Scientist: The target is a DUF1330 domain-containing protein from unclassified Paracoccaceae.

Its sequence is: MSKVVCIVTYKEITDQAKLAAYAAMAPATVEKYGGQFLARGYPVALRESGQQERTVVGIWESIDVALQWYESPEYKECLEVLGDGALHDIKFLDHI

The starting binder is: DEEDEEEDEAILELLKEFADKILETADKIKPKVSPETYKKIIKFIVDLYEFLVQEYKFDENGLKEALETLSSIMDSMVAKILQ

The predicted pose of the binder on its target:
Amino acid sequence: MSKVVCIVTYKEITDQAKLAAYAAMAPATVEKYGGQFLARGYPVALRESGQQERTVVGIWESIDVALQWYESPEYKECLEVLGDGALHDIKFLDHI
Amino acid sequence: DEEDEEEDEAILELLKEFADKILETADKIKPKVSPETYKKIIKFIVDLYEFLVQEYKFDENGLKEALETLSSIMDSMVAKILQ
């Protein structure tokens, strides 16, 4: 089973405090469920239609493990804290 | 294993408490400062938090003490703003 890469961008930030509270809790849930961060932060360079959006890239042993994290009680609590504070785009791709 | 699970739960609870502290602090200062100042304060707290987590990622007790210190600084800042 191939590893998967999870790419998250944070769009339409409407409540900086909710996003901050989410960001305080969420990384530990990734690590608890076996995810590893490859990159985390704001772009250091932009090209074409690139946006200055906080972006997180993680890697997981498989899509099943990644979705176990996403659907975990711990991560669902993080999503409740985030609420409507930001719209984020989450994608999982097969790692080559 | 069971020891790792107990430490994971302790760290998650610590981070949840800090997340609640961020929300509490934000609620208290938002009506008292300009929107620009509010964003700067929240960004400063998050930047310092991320730095501390990275510096103490292998030192749970050190992280706990650092976050308690940051929380105390946040309380002092709130008290100053509300004067």

Colleague: Every structure and outcome we discuss is a model's prediction, with no experimental measurement behind it.

Scientist: What happens to binding with L12F, in the binder's first helix?

Colleague: It is predicted to go up. The leucine touches only the target's A28, whereas the phenylalanine lies against the target's M25, T29, E74 and C78. The broad ring probably helps by spanning two helical stretches of the target. Although binder K39 loses touch with target Q16, this mutant becomes the current lead.

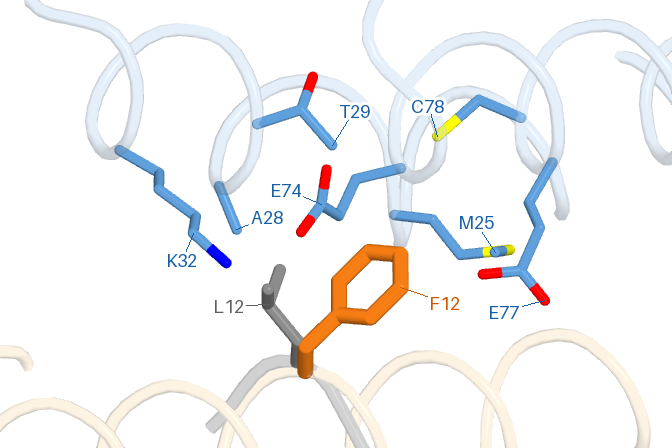
L12F near target M25, A28, T29, K32, E74, E77 and C78, with the old side chain in gray, the new one in orange and target residues in blue. Dashes in these pictures mark polar contacts in a single prediction; the text goes by what most predictions agree on, which may be fewer bonds.

Scientist: Is complex formation favoured or disfavoured by A19D, in the same helix?

Colleague: Strongly disfavoured, the model predicts. In the current lead, A19 nestles against the target's A21 and M25, while the aspartate mutant has no reliable bound arrangement. A larger, charged group is probably hard to bury in that snug, nonpolar spot.

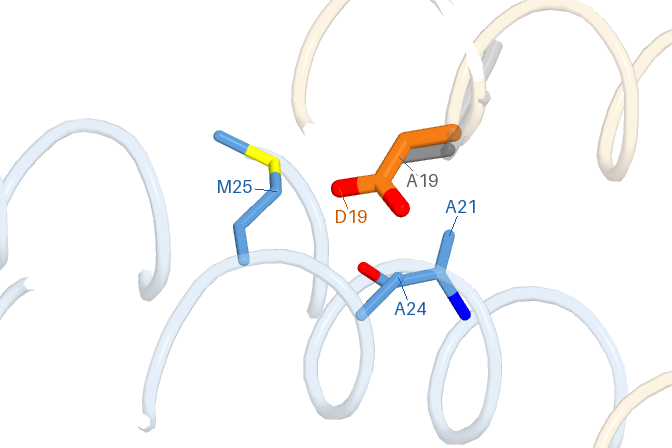
A19D laid onto the earlier design's pose, beside target A21, A24 and M25.

Scientist: After L23F, does the binder hold the target more or less avidly?

Colleague: Less avidly, by prediction. This first-helix leucine rests on the target's A17, K18 and A21. Phenylalanine keeps the latter two and reaches the target's V81, but gives up A17. Both side chains are hydrophobic, so the difference is probably shape, with branched leucine fitting better than a flat ring.

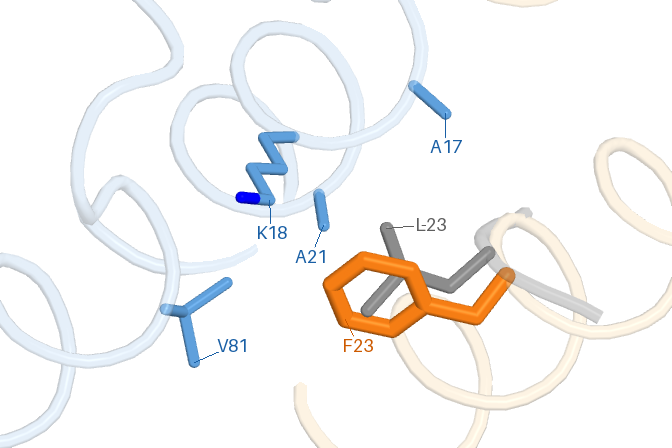
L23F among target A17, K18, A21 and V81.

Scientist: Is the L23Y mutant predicted to be a better binder than the current lead?

Colleague: No, it is predicted to be much worse. Leucine's fit against the target's A17, K18 and A21 gives way to a complex the model cannot settle on. Tyrosine may share phenylalanine's awkward shape while adding a hydroxyl that needs water or a hydrogen-bond partner. L23 stays.

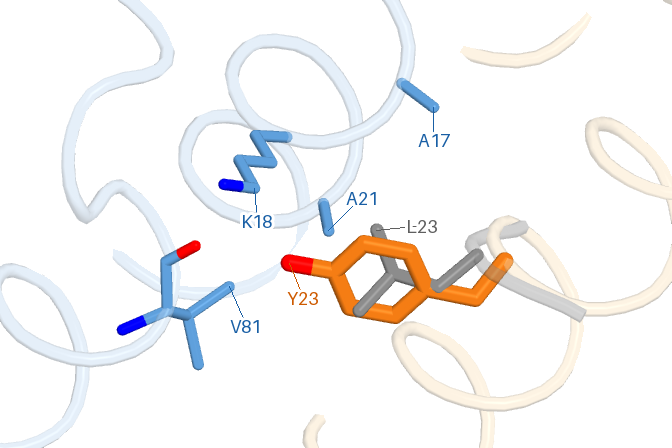
L23Y among target A17, K18, A21 and V81.

Scientist: What does K16Y, also in the first helix, do to binding?

Colleague: Predicted binding falls sharply. The lysine lies along the target's M25 and E77 and forms a salt bridge with E77. Tyrosine touches both but cannot supply the charge, which is a likely cause. The surroundings shift too: binder F12 trades target M25 and C78 for A28. New contacts from binder A26 to target A17 and binder K39 to target Q16 do not compensate.

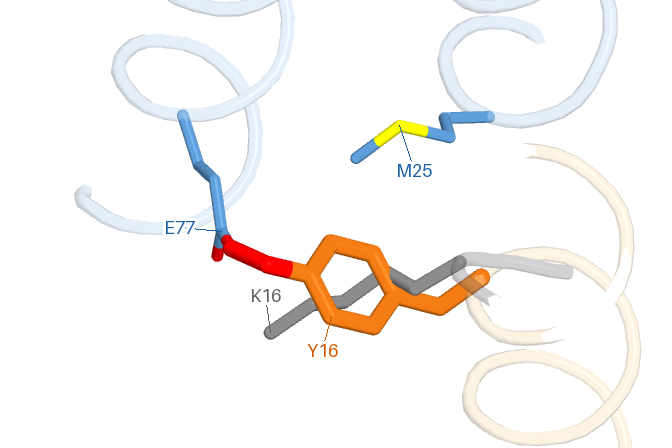
K16Y beside target M25 and E77.

Scientist: Does F12E favour or disfavour the complex?

Colleague: Neither; predicted formation is about the same. However, the binder adopts a different pose, in which the glutamate has no lasting contact with the target, unlike the ring on the target's M25, T29, E74 and C78. The contacts don't explain the tie, and it does not show that glutamate suits the original site. The current lead keeps F12.

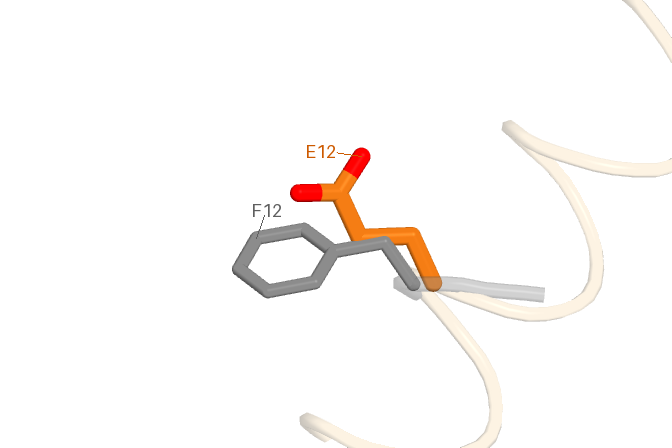
F12E with the old binder laid onto the new pose, and no target residue close enough to draw.

Scientist: With F12V, is the target bound more or less avidly?

Colleague: Far less avidly, the prediction suggests. Valine touches the target's A28 and E74 but loses M25, T29 and C78, and a new salt bridge from binder E9 to target K32 does not rescue it. In this pose, valine seems too short to cover the patch. Branching next to the backbone also makes it less comfortable in a helix.

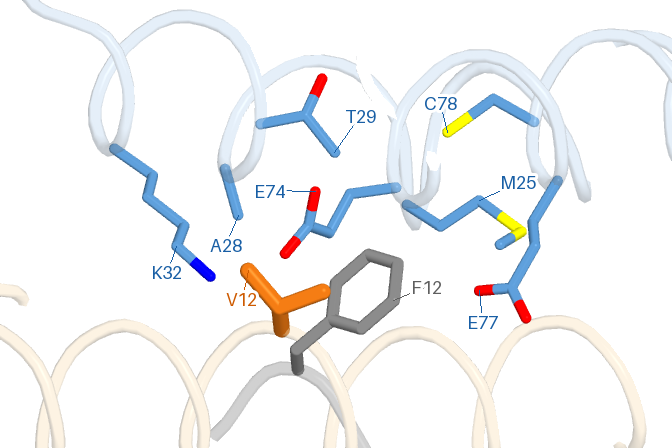
F12V near target M25, A28, T29, K32, E74, E77 and C78.

Scientist: Moving to the binder's second helix, is E50V predicted to bind better?

Colleague: No, it is predicted to bind worse. The glutamate forms a salt bridge with R54, on a target loop, whereas valine makes no consistent contact. A short hydrocarbon offers arginine no charge to pair with, which may account for the decline. E50 stays.

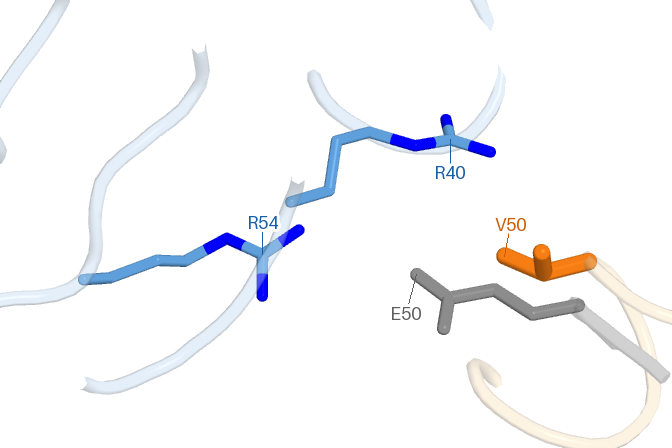
E50V near target R40 and R54.

Scientist: What happens to binding in the I42K mutant?

Colleague: It is expected to drop steeply. In the current lead, this second-helix isoleucine leans on the target's Q16, and with lysine the model finds no convincing placement. A long, charged side chain is probably a poor substitute for compact hydrophobic bulk where the two proteins meet.

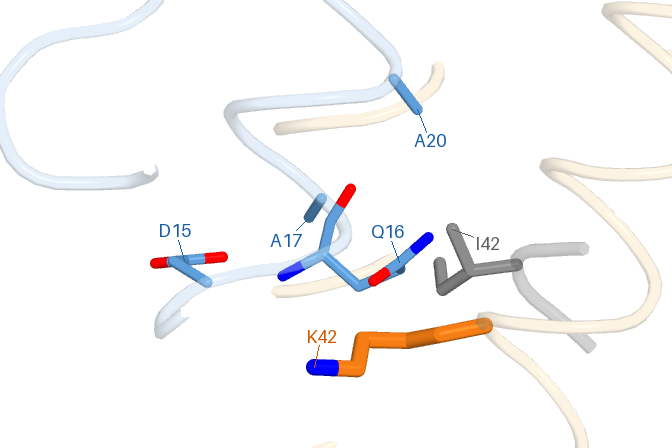
I42K near target D15, Q16, A17 and A20.

Scientist: Back in the first helix, is complex formation favoured or disfavoured by F18L?

Colleague: Favoured, according to the model. The phenylalanine has no persistent target contact, but leucine settles against the target's A24. Binder K39 also regains target Q16, and binder F58 meets target E31. The smaller side chain may let the binder seat more comfortably. The current lead is now L12F/F18L.

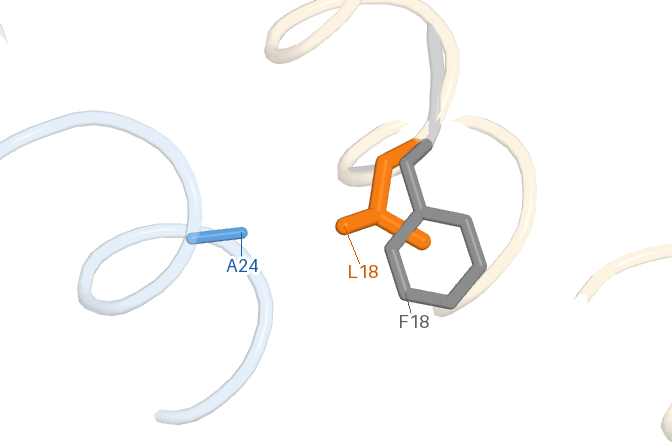
F18L beside target A24.

Scientist: After I42T, does the binder grip more or less avidly?

Colleague: Much less avidly, in the prediction. Isoleucine in the current lead covers the target's Q16 and A17, while threonine retains only Q16. Binder I22 picks up target A21, to no avail. Threonine is branched like isoleucine but smaller and more polar, so branching alone appears insufficient here.

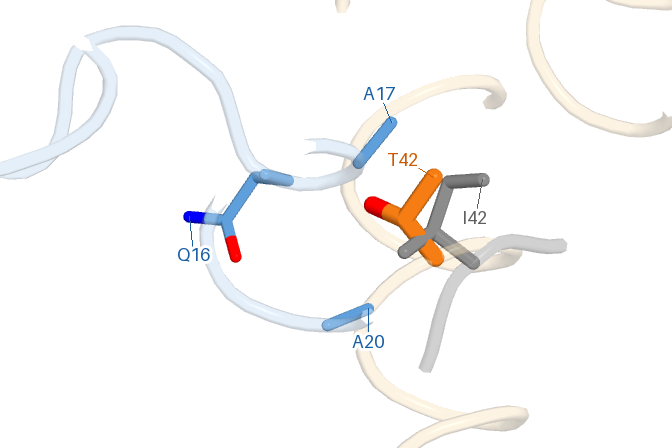
I42T near target Q16, A17 and A20.

Scientist: Is E50Y predicted to be the better binder?

Colleague: No, predicted worse. In the current lead, the glutamate only grazes the target's R54. Tyrosine hydrogen-bonds to both R54 and the backbone of the target's A23, so the contacts don't explain the loss. Like valine, it removes a negative charge near the arginine, which could matter even without close pairing.

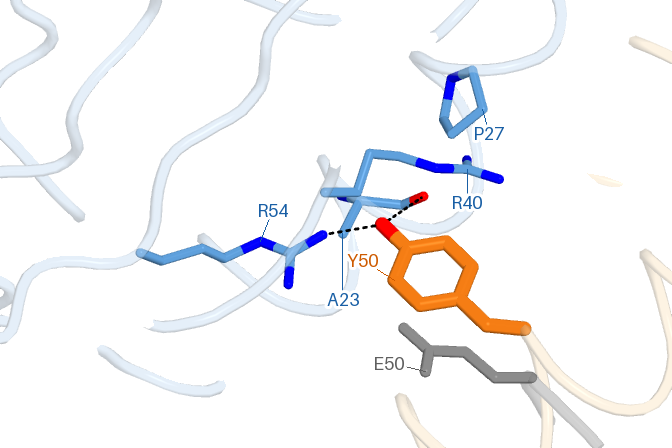
E50Y near target A23, P27, R40 and R54.

Scientist: How does binding respond to K40N, in the second helix?

Colleague: It is predicted to stay about where it is. Neither lysine nor asparagine makes lasting contact with the target, though binder F12 gains a contact with target E77. Exchanging polar residues off the interface plausibly matters little, and the current lead retains K40.

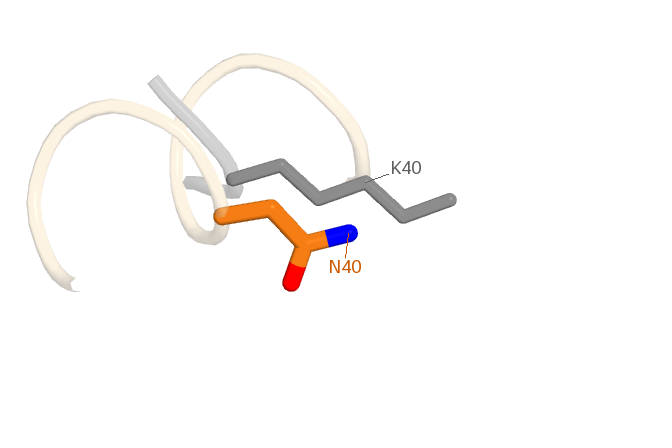
K40N, with no target residue close enough to draw.

Scientist: Is the complex favoured or disfavoured by K16F?

Colleague: Heavily disfavoured, by prediction. Lysine rests on the target's M25 and pairs with the target's E77, while phenylalanine yields no dependable pose. Both aromatic replacements fare badly here, which suggests the site needs what lysine combines: a slim, flexible stem for the methionine and a positive tip for the glutamate.

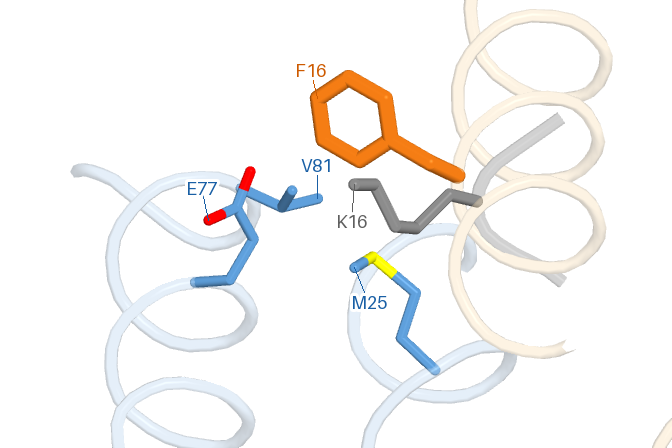
K16F near target M25, E77 and V81.

Scientist: Does A19P make binding more or less avid?

Colleague: Far less avid, the model indicates. Alanine's close fit to the target's A21 and M25 is replaced by an uncertain arrangement. Proline lacks the backbone hydrogen that a helix uses for bonding, so it probably distorts the binder's first helix. Together with the aspartate result, this points to a small, nonpolar, helix-friendly residue.

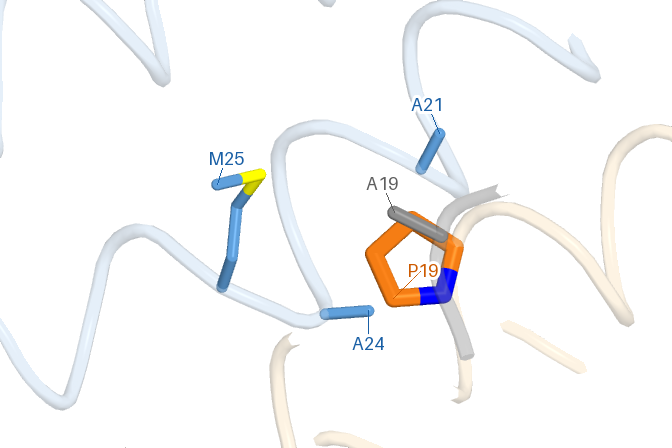
A19P beside target A21, A24 and M25.

Scientist: Is the F12Y mutant predicted to bind better?

Colleague: No, it is predicted to be comparable. Tyrosine keeps the target's M25, T29 and E74, loses C78, and hydrogen-bonds to the target's E77 and the backbone of E74. The ring seems to do the main work, with the new bonds perhaps just repaying the cost of taking a hydroxyl out of water. F12 stays.

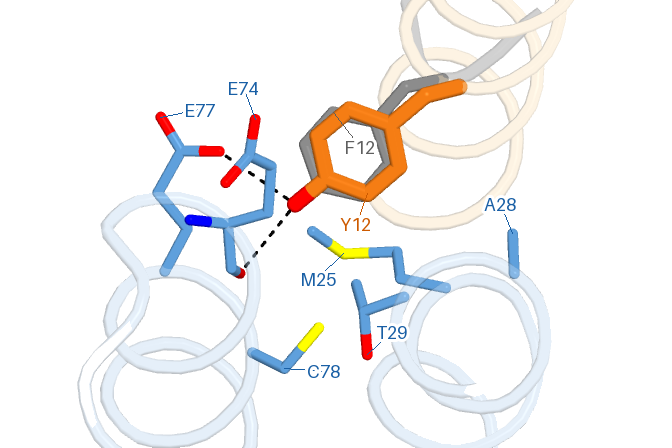
F12Y among target M25, A28, T29, E74, E77 and C78.

Scientist: What happens to binding with I42N?

Colleague: It is predicted to go down, though less than with lysine or threonine. Asparagine touches the target's Q16 and A17, just as isoleucine does. Binder I22, K43 and V46 even gain contacts with target A21, Y42 and A23, respectively. All three replacements are more polar than isoleucine, so hydrophobic character may matter more here than merely touching the same neighbours.

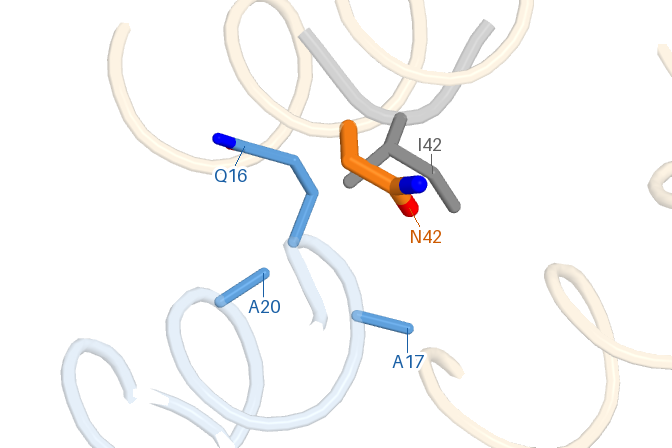
I42N near target Q16, A17 and A20.

Scientist: Is complex formation favoured or disfavoured by D8F, early in the first helix?

Colleague: It is predicted to be favoured. The aspartate only brushes the target's K32, while phenylalanine lies against the target's A28, K32 and E74. Binder E5 gains a salt bridge to target K32, and binder F58 leaves target E31. Sitting one turn from F12, the ring probably extends the hydrophobic patch, since even lysine and glutamate have carbon stems to pack against. This mutant becomes the current lead.

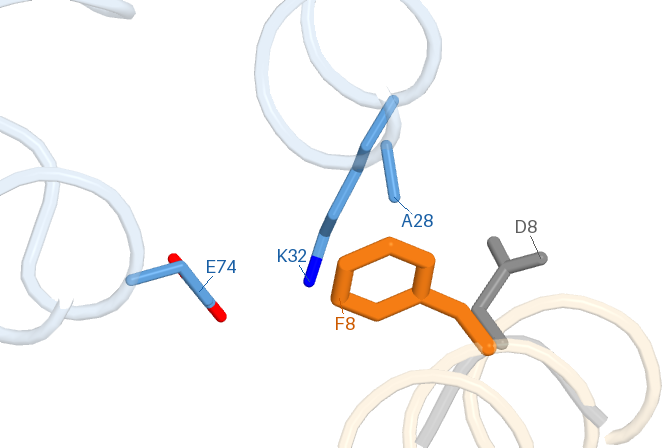
D8F among target A28, K32 and E74.

Scientist: After L15N, is the target held more or less avidly?

Colleague: Less avidly, the model suggests. This first-helix leucine sits on the target's M25. Asparagine touches both M25 and the target's A24, but a polar amide is probably a poorer partner for those nonpolar side chains, and it supports a helix less well. L15 stays.

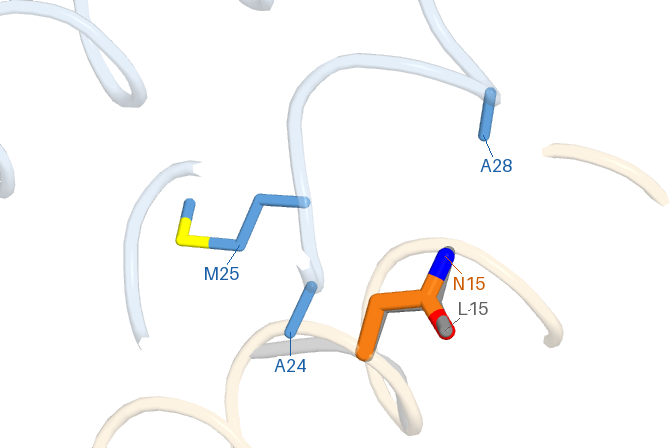
L15N near target A24, M25 and A28.

Scientist: Which design comes out best overall?

Colleague: The one carrying D8F/L12F/F18L. It is predicted to bind far better than the starting design, with a confidently modelled interface.

Its sequence is: DEEDEEEFEAIFELLKELADKILETADKIKPKVSPETYKKIIKFIVDLYEFLVQEYKFDENGLKEALETLSSIMDSMVAKILQ

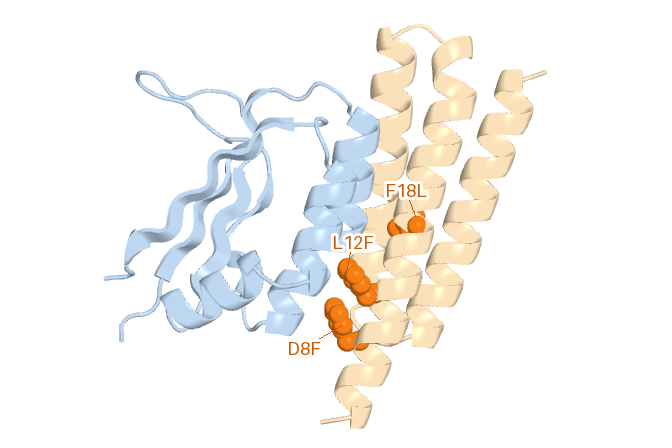
The whole final complex, with the target in pale blue, the binder in pale orange and side chains that differ from the start as orange spheres.

Scientist: So what does this target want from a binder?

Colleague: The predictions favour a largely hydrophobic face along the target's alanine-rich helical stretch from Q16 to K32. At one end, they favour rings at binder positions 8 and 12, covering target M25, A28, T29, K32, E74 and C78, with tyrosine about as good as phenylalanine at 12. Further along, they favour leucines at binder 15, 18 and 23, a small alanine at 19, and isoleucine at 42 against target Q16 and A17. Binder I22 and V46 on target A20, and binder Y49 on target A24, also carry the interface, though no replacement tests them.

Among the charges, the predictions favour binder K16 paired with target E77, and keeping binder E50 near target R54 even though it makes little contact. They argue against rings at binder 16 or 23, valine at 12, aspartate or proline at 19, and polar or charged replacements at 15 or 42. Extra contacts or hydrogen bonds alone do not reliably improve predicted binding, so choose side chains whose shape and polarity match the surface they meet.